# Designing a minibinder for a Bacteroidota helix-turn-helix transcriptional regulator

Target, a helix-turn-helix transcriptional regulator from Bacteroidota (possibly one domain of it): MKTSLSNELSNREIEILALVSMGLFDQEIAKQNFLSPHTVRQHLKNIYKKIGVRNRVEASLKYLFFFQPVSIYGTA

Starting binder: SEALEAMDAFVRRAERVVREFGSPKLRFLLGLMKRFAERYEEVEEDEEISDEERKREKEDLGNPESFKAFVLVIEIEAEEEKAEAAAQ

In silico complex, binder last:
Amino acid sequence: MKTSLSNELSNREIEILALVSMGLFDQEIAKQNFLSPHTVRQHLKNIYKKIGVRNRVEASLKYLFFFQPVSIYGTA
Amino acid sequence: SEALEAMDAFVRRAERVVREFGSPKLRFLLGLMKRFAERYEEVEEDEEISDEERKREKEDLGNPESFKAFVLVIEIEAEEEKAEAAAQ
């Protein structure tokens, strides 16, 4: 079952957080989502508040362990 | 800078773990860590942005504590994979 974080984030916010967790930066995310980099930054600030993190490193770790169990890439 | 040096040291620690016992998951996690560190260095060396913008971008790219957490996750995952392999 997904964590309570998925219940607080919109579908767009979840998509953006997933892209951050893949290592994309604001300009790349903006291009893929047809947004300005400024708008992406505003989305990230809101996402960070909602999930209780301060930066993209913490956001990525939280996403990978709450939405994507660590084992999804490492199990046979 | 001192922060970048500490972050790079954590990356090198993670690199050693992945070289010794790497998996697709561990290689992915290491790659992500390295992308954040590389961008941090790029921003730190960028002479064309303001000090305020540099500070903002660096804050979003993490710090030694967040990189320490990242490498600990990699080490924990590697130990779990080693234990799994040993049980076969």
């Amino acid at each position: 079952m997904k964590t309570s974080l998925s219940n607080e984030l919109s579908n767009r916010e979840i998509e953006i957080l997933a892209l951050v967790s893949m290592g994309l930066f604001d300009q790349e995310i903006a291009k893929q989502n047809f947004l300005s980099p400024h708008t992406v930054r505003q989305h990230l600030k809101n996402i960070y508040k909602k999930i209780g993190v301060r930066n993209r490193v913490e956001a990525s770790l939280k996403y990978l362990f709450f939405f994507q169990p660590v084992s999804i890439y490492g199990t046979a | 800078s001192e922060a970048l040096e500490a972050m790079d040291a954590f990356v090198r620690r993670a690199e050693r773990v992945v070289r010794e016992f790497g998996s697709p998951k561990l290689r992915f996690l290491l790659g992500l860590m390295k992308r954040f560190a590389e961008r941090y260095e790029e921003v730190e060396e960028d002479e064309e942005i303001s000090d305020e913008e540099r500070k903002r971008e660096k804050e979003d790219l993490g710090n030694p504590e967040s990189f320490k957490a990242f490498v600990l996750v990699i080490e924990i995952e590697a130990e779990e994979e080693k234990a799994e392999a040993a049980a076969q």

All structures and binding outcomes here are computed predictions, with no affinity measurements behind them.

## The contacts of binder helices 2 and 4

Mutant 1. The reference, meaning the best design so far, is initially the starting binder. Its F67 rests on target V57, and its V73 on target L61 and F65. What does F67→L + V73→F do?

Result: It scores about level with the reference and is not kept. Both new side chains retain the old partners, suggesting some tolerance for different hydrophobic sizes here.

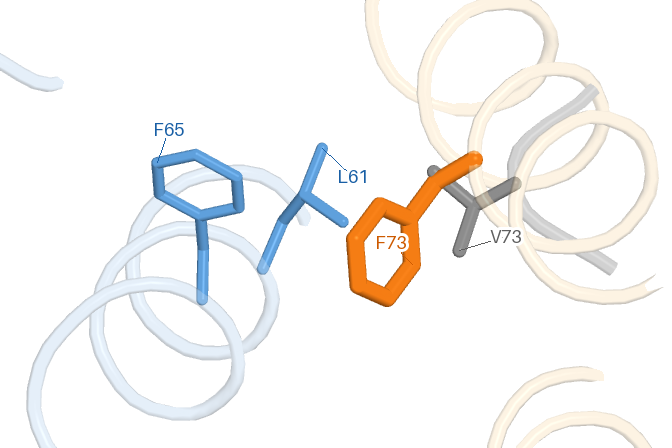
V73→F beside target L61 and F65, with the old side chain gray, the new one orange and target residues blue. Dashes in these pictures mark polar contacts in a single prediction; the description keeps to bonds found in a majority of the models.

Mutant 2. Binder R35 lies against target G23 and F25, hydrogen-bonds to the G23 backbone and forms a salt bridge with target E28. Binder F70 covers target V57 and L61. How does R35→N + F70→L fare?

Result: It scores far below the reference. N35 keeps the hydrogen bond and F25 contact but loses the salt bridge and G23 packing, while L70 keeps both partners. Smaller side chains may fit less snugly at either site.

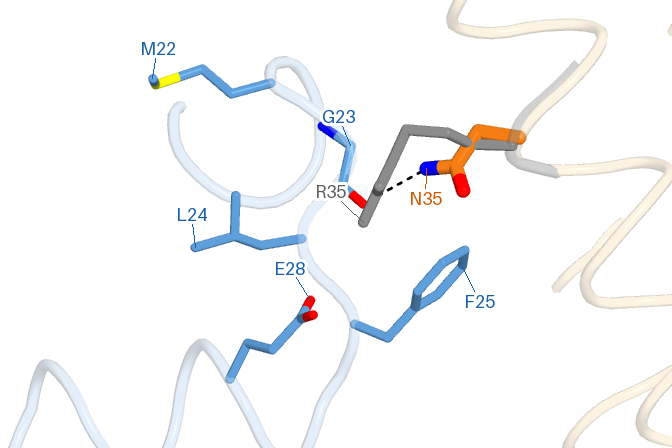
R35→N near target G23, F25 and E28.

## Around target R41, Y48 and R56

Mutant 3. In helix 3, binder E59 only grazes target R54 and N55. Binder D60 forms salt bridges with target R41 and R56, and hydrogen bonds with target Y48 and the R56 backbone. What follows from E59→Q + D60→Y?

Result: The pair is predicted to weaken binding greatly. Q59 remains peripheral. Y60 leans on target Y48 and keeps a backbone bond to target R56, but loses both salt bridges, the likely cost.

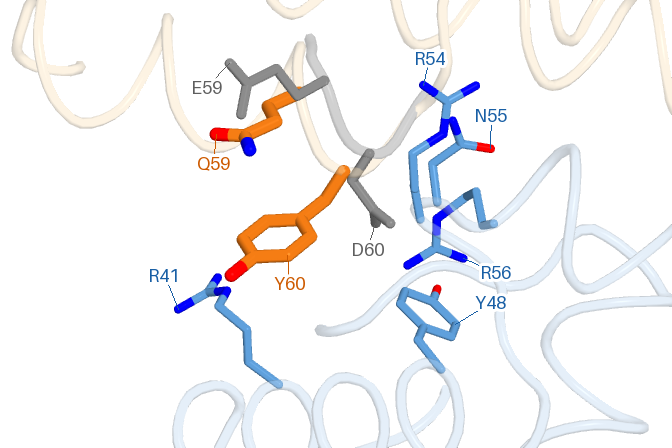
E59→Q + D60→Y with target R41, Y48 and R56.

Mutant 4. Binder R56 sits near the similarly charged target R41, and binder L61 touches target F25. Where does R56→Y + L61→Y score?

Result: Below the reference. Y56 meets target R41 and K45, and Y61 meets target F25 and R56. However, binder F36 loses target F25, and target R41 pairs with binder E53 and E57 instead of D60. The rings may displace useful neighbours.

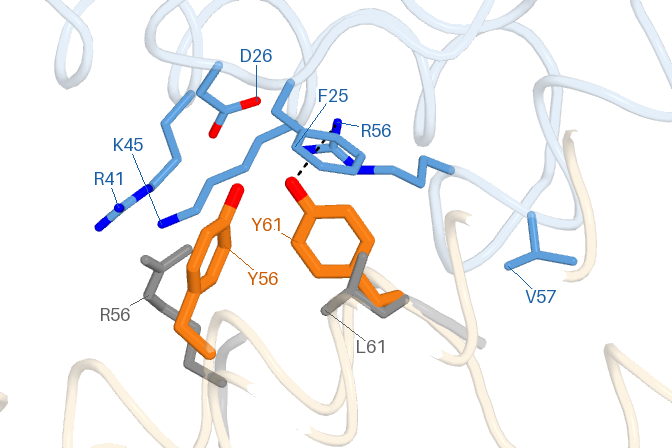
R56→Y + L61→Y among target F25, R41, K45 and R56.

Mutant 5. Binder K25 lies on target Y73, while binder D60 engages target R41, Y48 and R56. What is the effect of K25→E + D60→N?

Result: Binding is predicted to weaken. E25 still touches target Y73, but N60 retains only a backbone bond to target R56. Asparagine is about aspartate's size, so the missing charge is a plausible cause, though E25 may contribute.

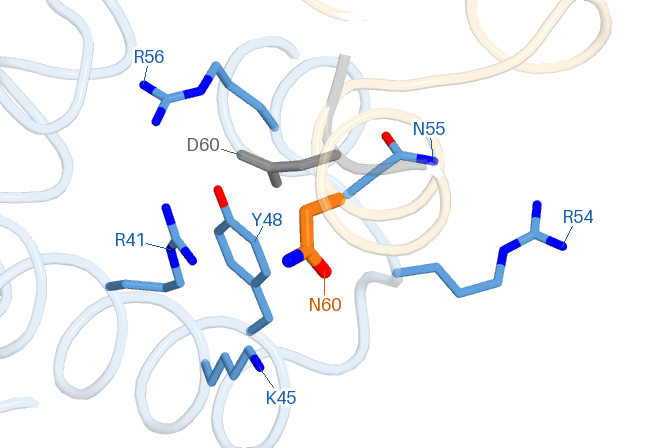
D60→N facing target R41, Y48 and R56.

Mutant 6. Binder F28 contacts target M22 and L64, and binder D60 bridges the two target arginines. How does F28→N + D60→S compare?

Result: It scores below the reference. N28 makes no lasting contact, and S60 holds target R56 only backbone to backbone. Lost hydrophobic packing and lost charge pairing could both matter.

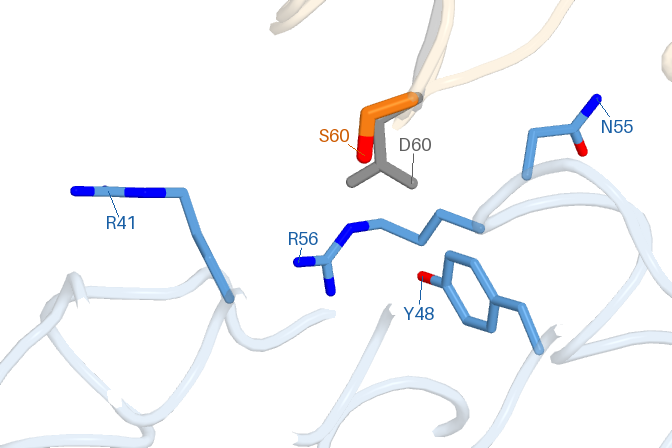
D60→S with target R41, Y48 and R56.

## Across helices 2 to 4 and the loop after helix 3

Mutant 7. Binder R35 engages target G23, F25 and E28, while G62, in the binder's loop, brushes target N55 and V57. What happens with R35→I + G62→Y?

Result: Predicted binding is essentially unchanged, and the reference stays. I35 packs against target G23 and F25 without polar bonds, and Y62 finds no stable partner. The salt bridge to target E28 therefore seems dispensable, at least in this pairing.

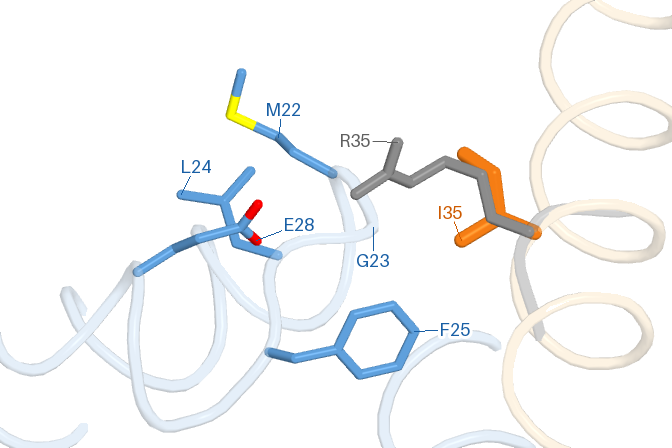
R35→I beside target G23, F25 and E28.

Mutant 8. Binder D60 bonds with target R41, Y48 and R56, whereas binder E81 in helix 4 has no regular target partner. How does D60→L + E81→W score?

Result: Far below the reference. W81 stays off the interface. L60 touches target R41 and keeps the backbone bond to target R56, but a hydrocarbon side chain probably suits this charged site poorly.

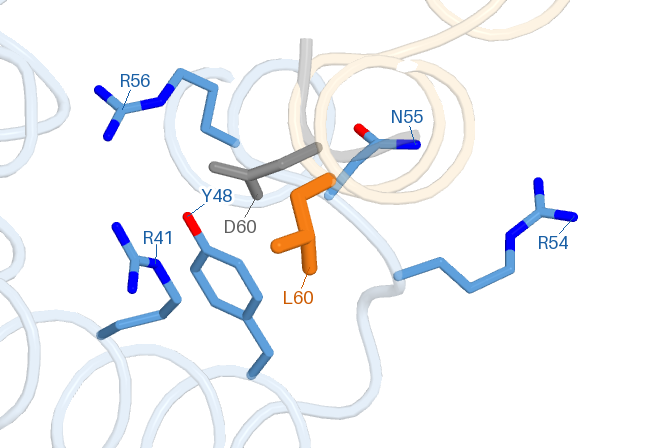
D60→L near target R41, Y48 and R56.

Mutant 9. Binder R56 is close to target R41, and binder F70 spans target V57 and L61. What does R56→P + F70→L bring?

Result: It is predicted to weaken binding. P56 hardly reaches target R41, binder D60 loses its salt bridge there, and L70 retains only target V57. Proline may distort helix 3, and leucine may cover less surface.

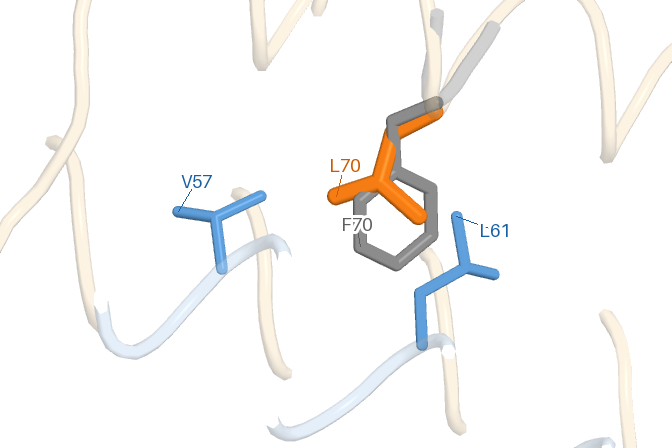
F70→L against target V57 and L61.

Mutant 10. Binder E59 skims target R54 and N55, next to binder D60 with its bonds to target R41, Y48 and R56. What comes of swapping the acids, E59→D + D60→E?

Result: The mutant scores above the reference and replaces it. D59 stays marginal. E60 keeps the hydrogen bond to target Y48 and salt bridge to target R56, while binder E57 takes over the bridge to target R41. Binder L61 gains a backbone bond to target V57. The longer E60 may let this segment settle better, though neither change is tested alone.

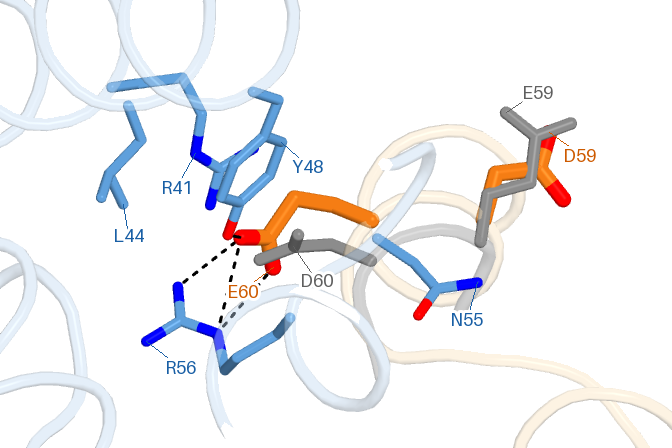
E59→D + D60→E with target R41, Y48, N55 and R56.

## Around target N55, V57 and L61

Mutant 11. Binder P24 has no consistent target contact, and binder S66 in helix 4 rests on target V57. How does P24→I + S66→F perform?

Result: It is predicted to weaken binding sharply. I24 grazes target Y73, and F66 spreads over target R54, N55, V57 and E58. Yet binder E57 loses its salt bridge, and binder E60 and L61 lose their backbone-to-backbone bonds, so the ring may wedge that segment out of place.

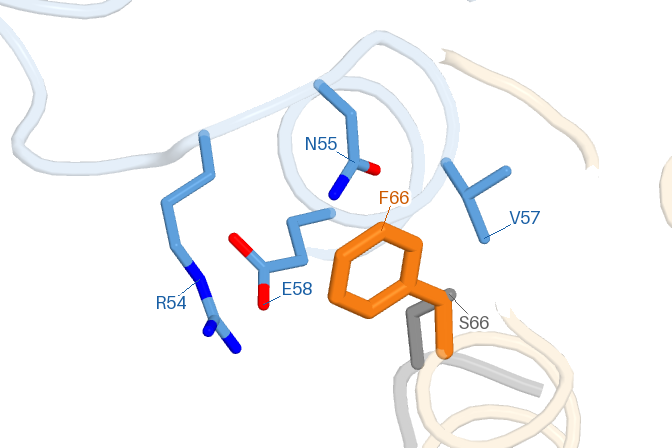
S66→F among target R54, N55, V57 and E58.

Mutant 12. Binder L61 touches target F25 and bonds to the target V57 backbone. Binder A69 just reaches target L61. What does L61→D + A69→V do?

Result: It scores far below the reference. D61 trades both contacts for a salt bridge with target R56, while V69 remains marginal. The new charge pair apparently cannot replace leucine's packing and backbone alignment.

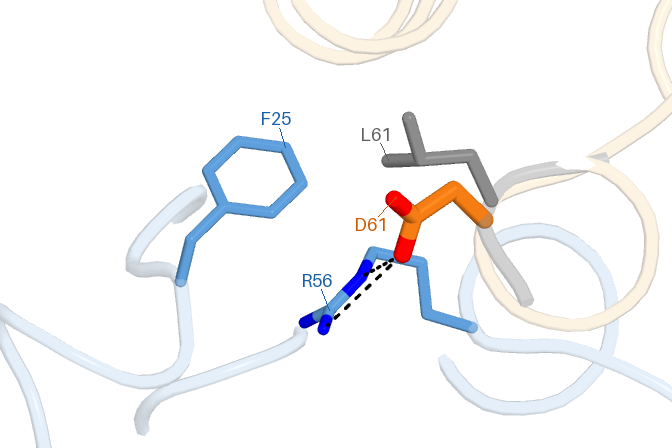
L61→D beside target F25 and R56.

Mutant 13. Binder E2 in helix 1 lacks a steady target partner, and binder A69 only brushes target L61. What is the outcome of E2→P + A69→L?

Result: The pair is predicted to strengthen binding and becomes the reference, retaining D59 and E60. P2 stays off the interface, while L69 now packs against target L61. Added hydrophobic contact is the likelier explanation, although P2 could affect the binder's fold.

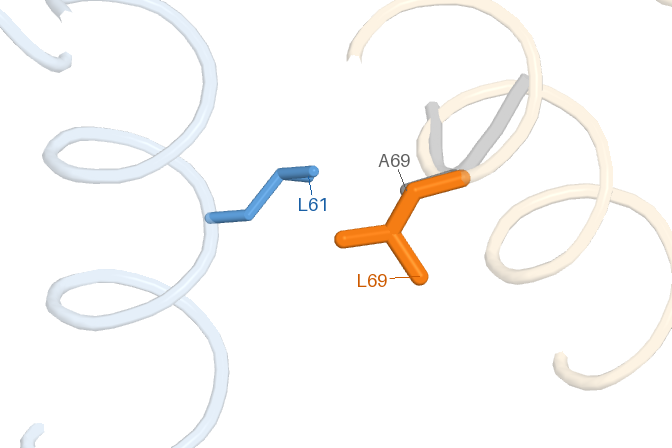
A69→L next to target L61.

Mutant 14. Binder E57 pairs with target R41, and binder S66 touches target V57. Where does E57→N + S66→D land?

Result: It scores below the reference. N57 loses the salt bridge. D66 keeps target V57 and gains a salt bridge to target R54 and a hydrogen bond to target N55, but lies near target E58. Repulsion there and the lost pairing may outweigh the gains.

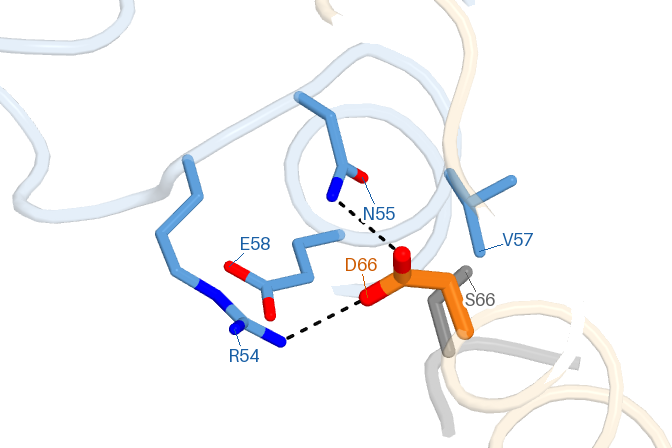
S66→D with target R54, N55, V57 and E58.

Mutant 15. With binder E57 bridging to target R41 and binder G62 grazing target N55 and V57, how does E57→Q + G62→M fare?

Result: Binding is predicted to weaken greatly. M62 reaches target V57, but binder F67 loses it, and neither Q57 nor binder E60 holds target R41. Since tyrosine at 62 is tolerated in mutant 7, releasing that arginine may matter more than replacing glycine.

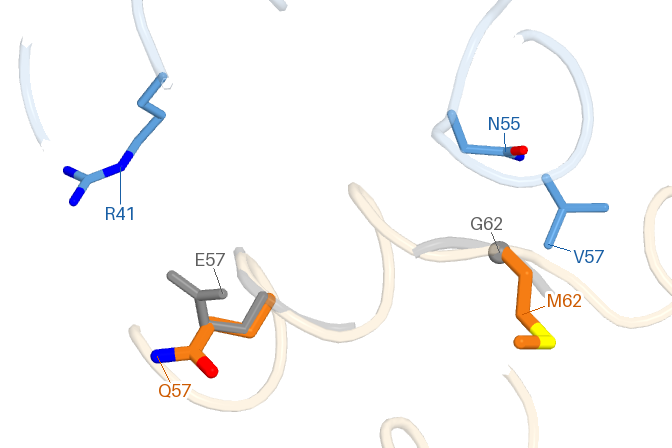
E57→Q + G62→M near target R41, N55 and V57.

## Target F25 and the neighbouring arginines

Mutant 16. Binder R39 in helix 2 lies on target F25, and binder N63 in the loop skims target N55. What follows from R39→K + N63→S?

Result: It scores on a par with the reference and is not adopted. Both contacts persist, presumably because lysine, like arginine, offers the ring a long aliphatic stem, and position 63 is peripheral.

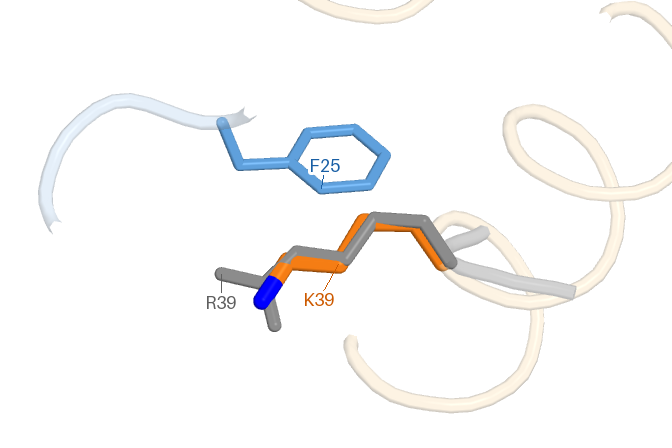
R39→K against target F25.

Mutant 17. Binder E57 pairs with target R41. Binder L61 touches target F25 and makes backbone bonds to target R56 and V57. How does E57→Y + L61→Q compare?

Result: It scores far below the reference. Y57 scarcely meets target R41, and Q61 exchanges leucine's contacts for a hydrogen bond to target R56. Binder E60 also loses target Y48, suggesting that the surrounding polar network shifts.

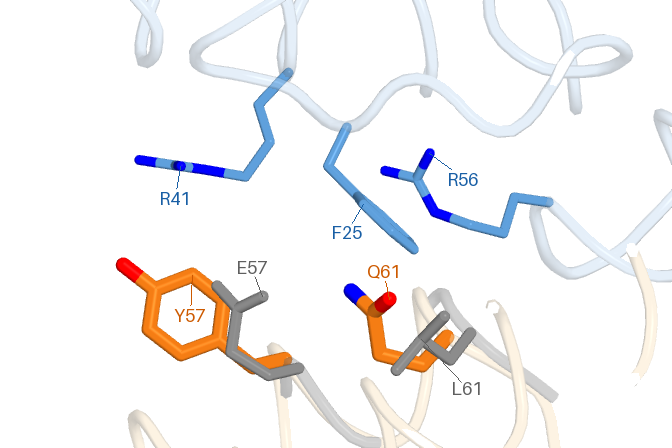
E57→Y + L61→Q with target F25, R41 and R56.

Mutant 18. Binder K25 contacts target F65 and Y73, and binder E60 engages target R41, Y48 and R56. What does K25→F + E60→A do?

Result: It is predicted to weaken binding. The binder's new F25 keeps only target F65, A60 keeps only its backbone bond, and binder E57 loses its salt bridge. Removing the acid probably contributes, consistent with the other neutral replacements at 60.

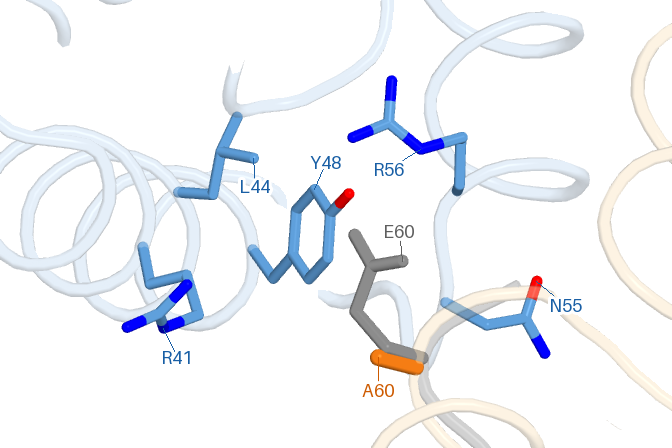
E60→A facing target R41, Y48 and R56.

Mutant 19. Binder F36 nestles among target F25, R56, V57 and S60, and binder L61 also contacts target F25, R56 and V57. What happens with F36→G + L61→H?

Result: It scores far below the reference. No reliable bound arrangement emerges, so contacts cannot explain the outcome. Losing hydrophobic bulk around target F25 is plausible, and glycine may also loosen helix 2.

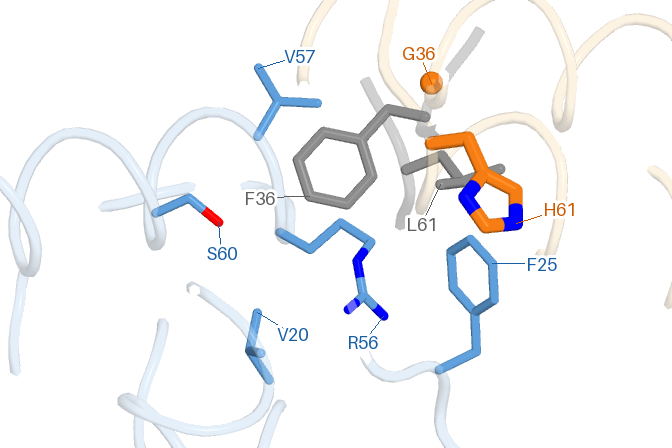
F36→G + L61→H with target F25, R56, V57 and S60.

## The whole interface

The best design overall is mutant 13, which carries E2→P + E59→D + D60→E + A69→L and scores above the start, with a confidently predicted interface.

Final binder: SPALEAMDAFVRRAERVVREFGSPKLRFLLGLMKRFAERYEEVEEDEEISDEERKREKDELGNPESFKLFVLVIEIEAEEEKAEAAAQ

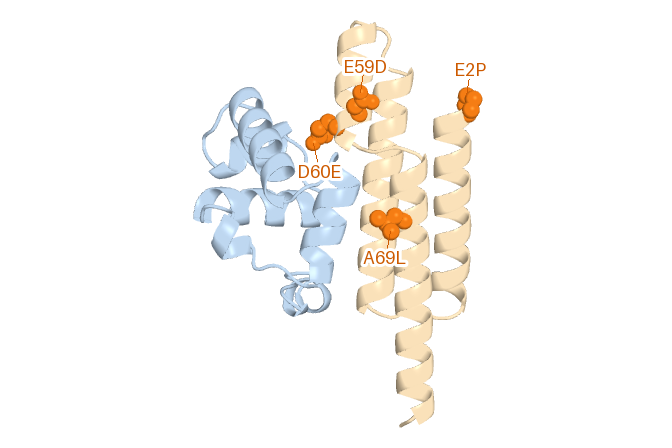
The final complex, with the target pale blue, the binder pale orange and side chains that differ from the start as orange spheres.

Because changes come in pairs, preferences at single positions are inferences. The predictions favor acids facing the target's arginines: glutamate at binder 60 for target Y48 and R56, and glutamate at binder 57 for target R41. Beside them, they favor binder L61 and F36 against target F25, with the leucine's backbone bonded to target R56 and V57. In helix 4, they favor hydrophobic cover from binder L69 and F70 over target L61 and V57.

Binder positions 35, 39, 67 and 73 appear more flexible, provided packing survives. The predictions disfavor neutral residues at binder 57 or 60, polar or aromatic replacements at 61, and a bulky or acidic residue in place of the small S66, even when these add contacts of their own.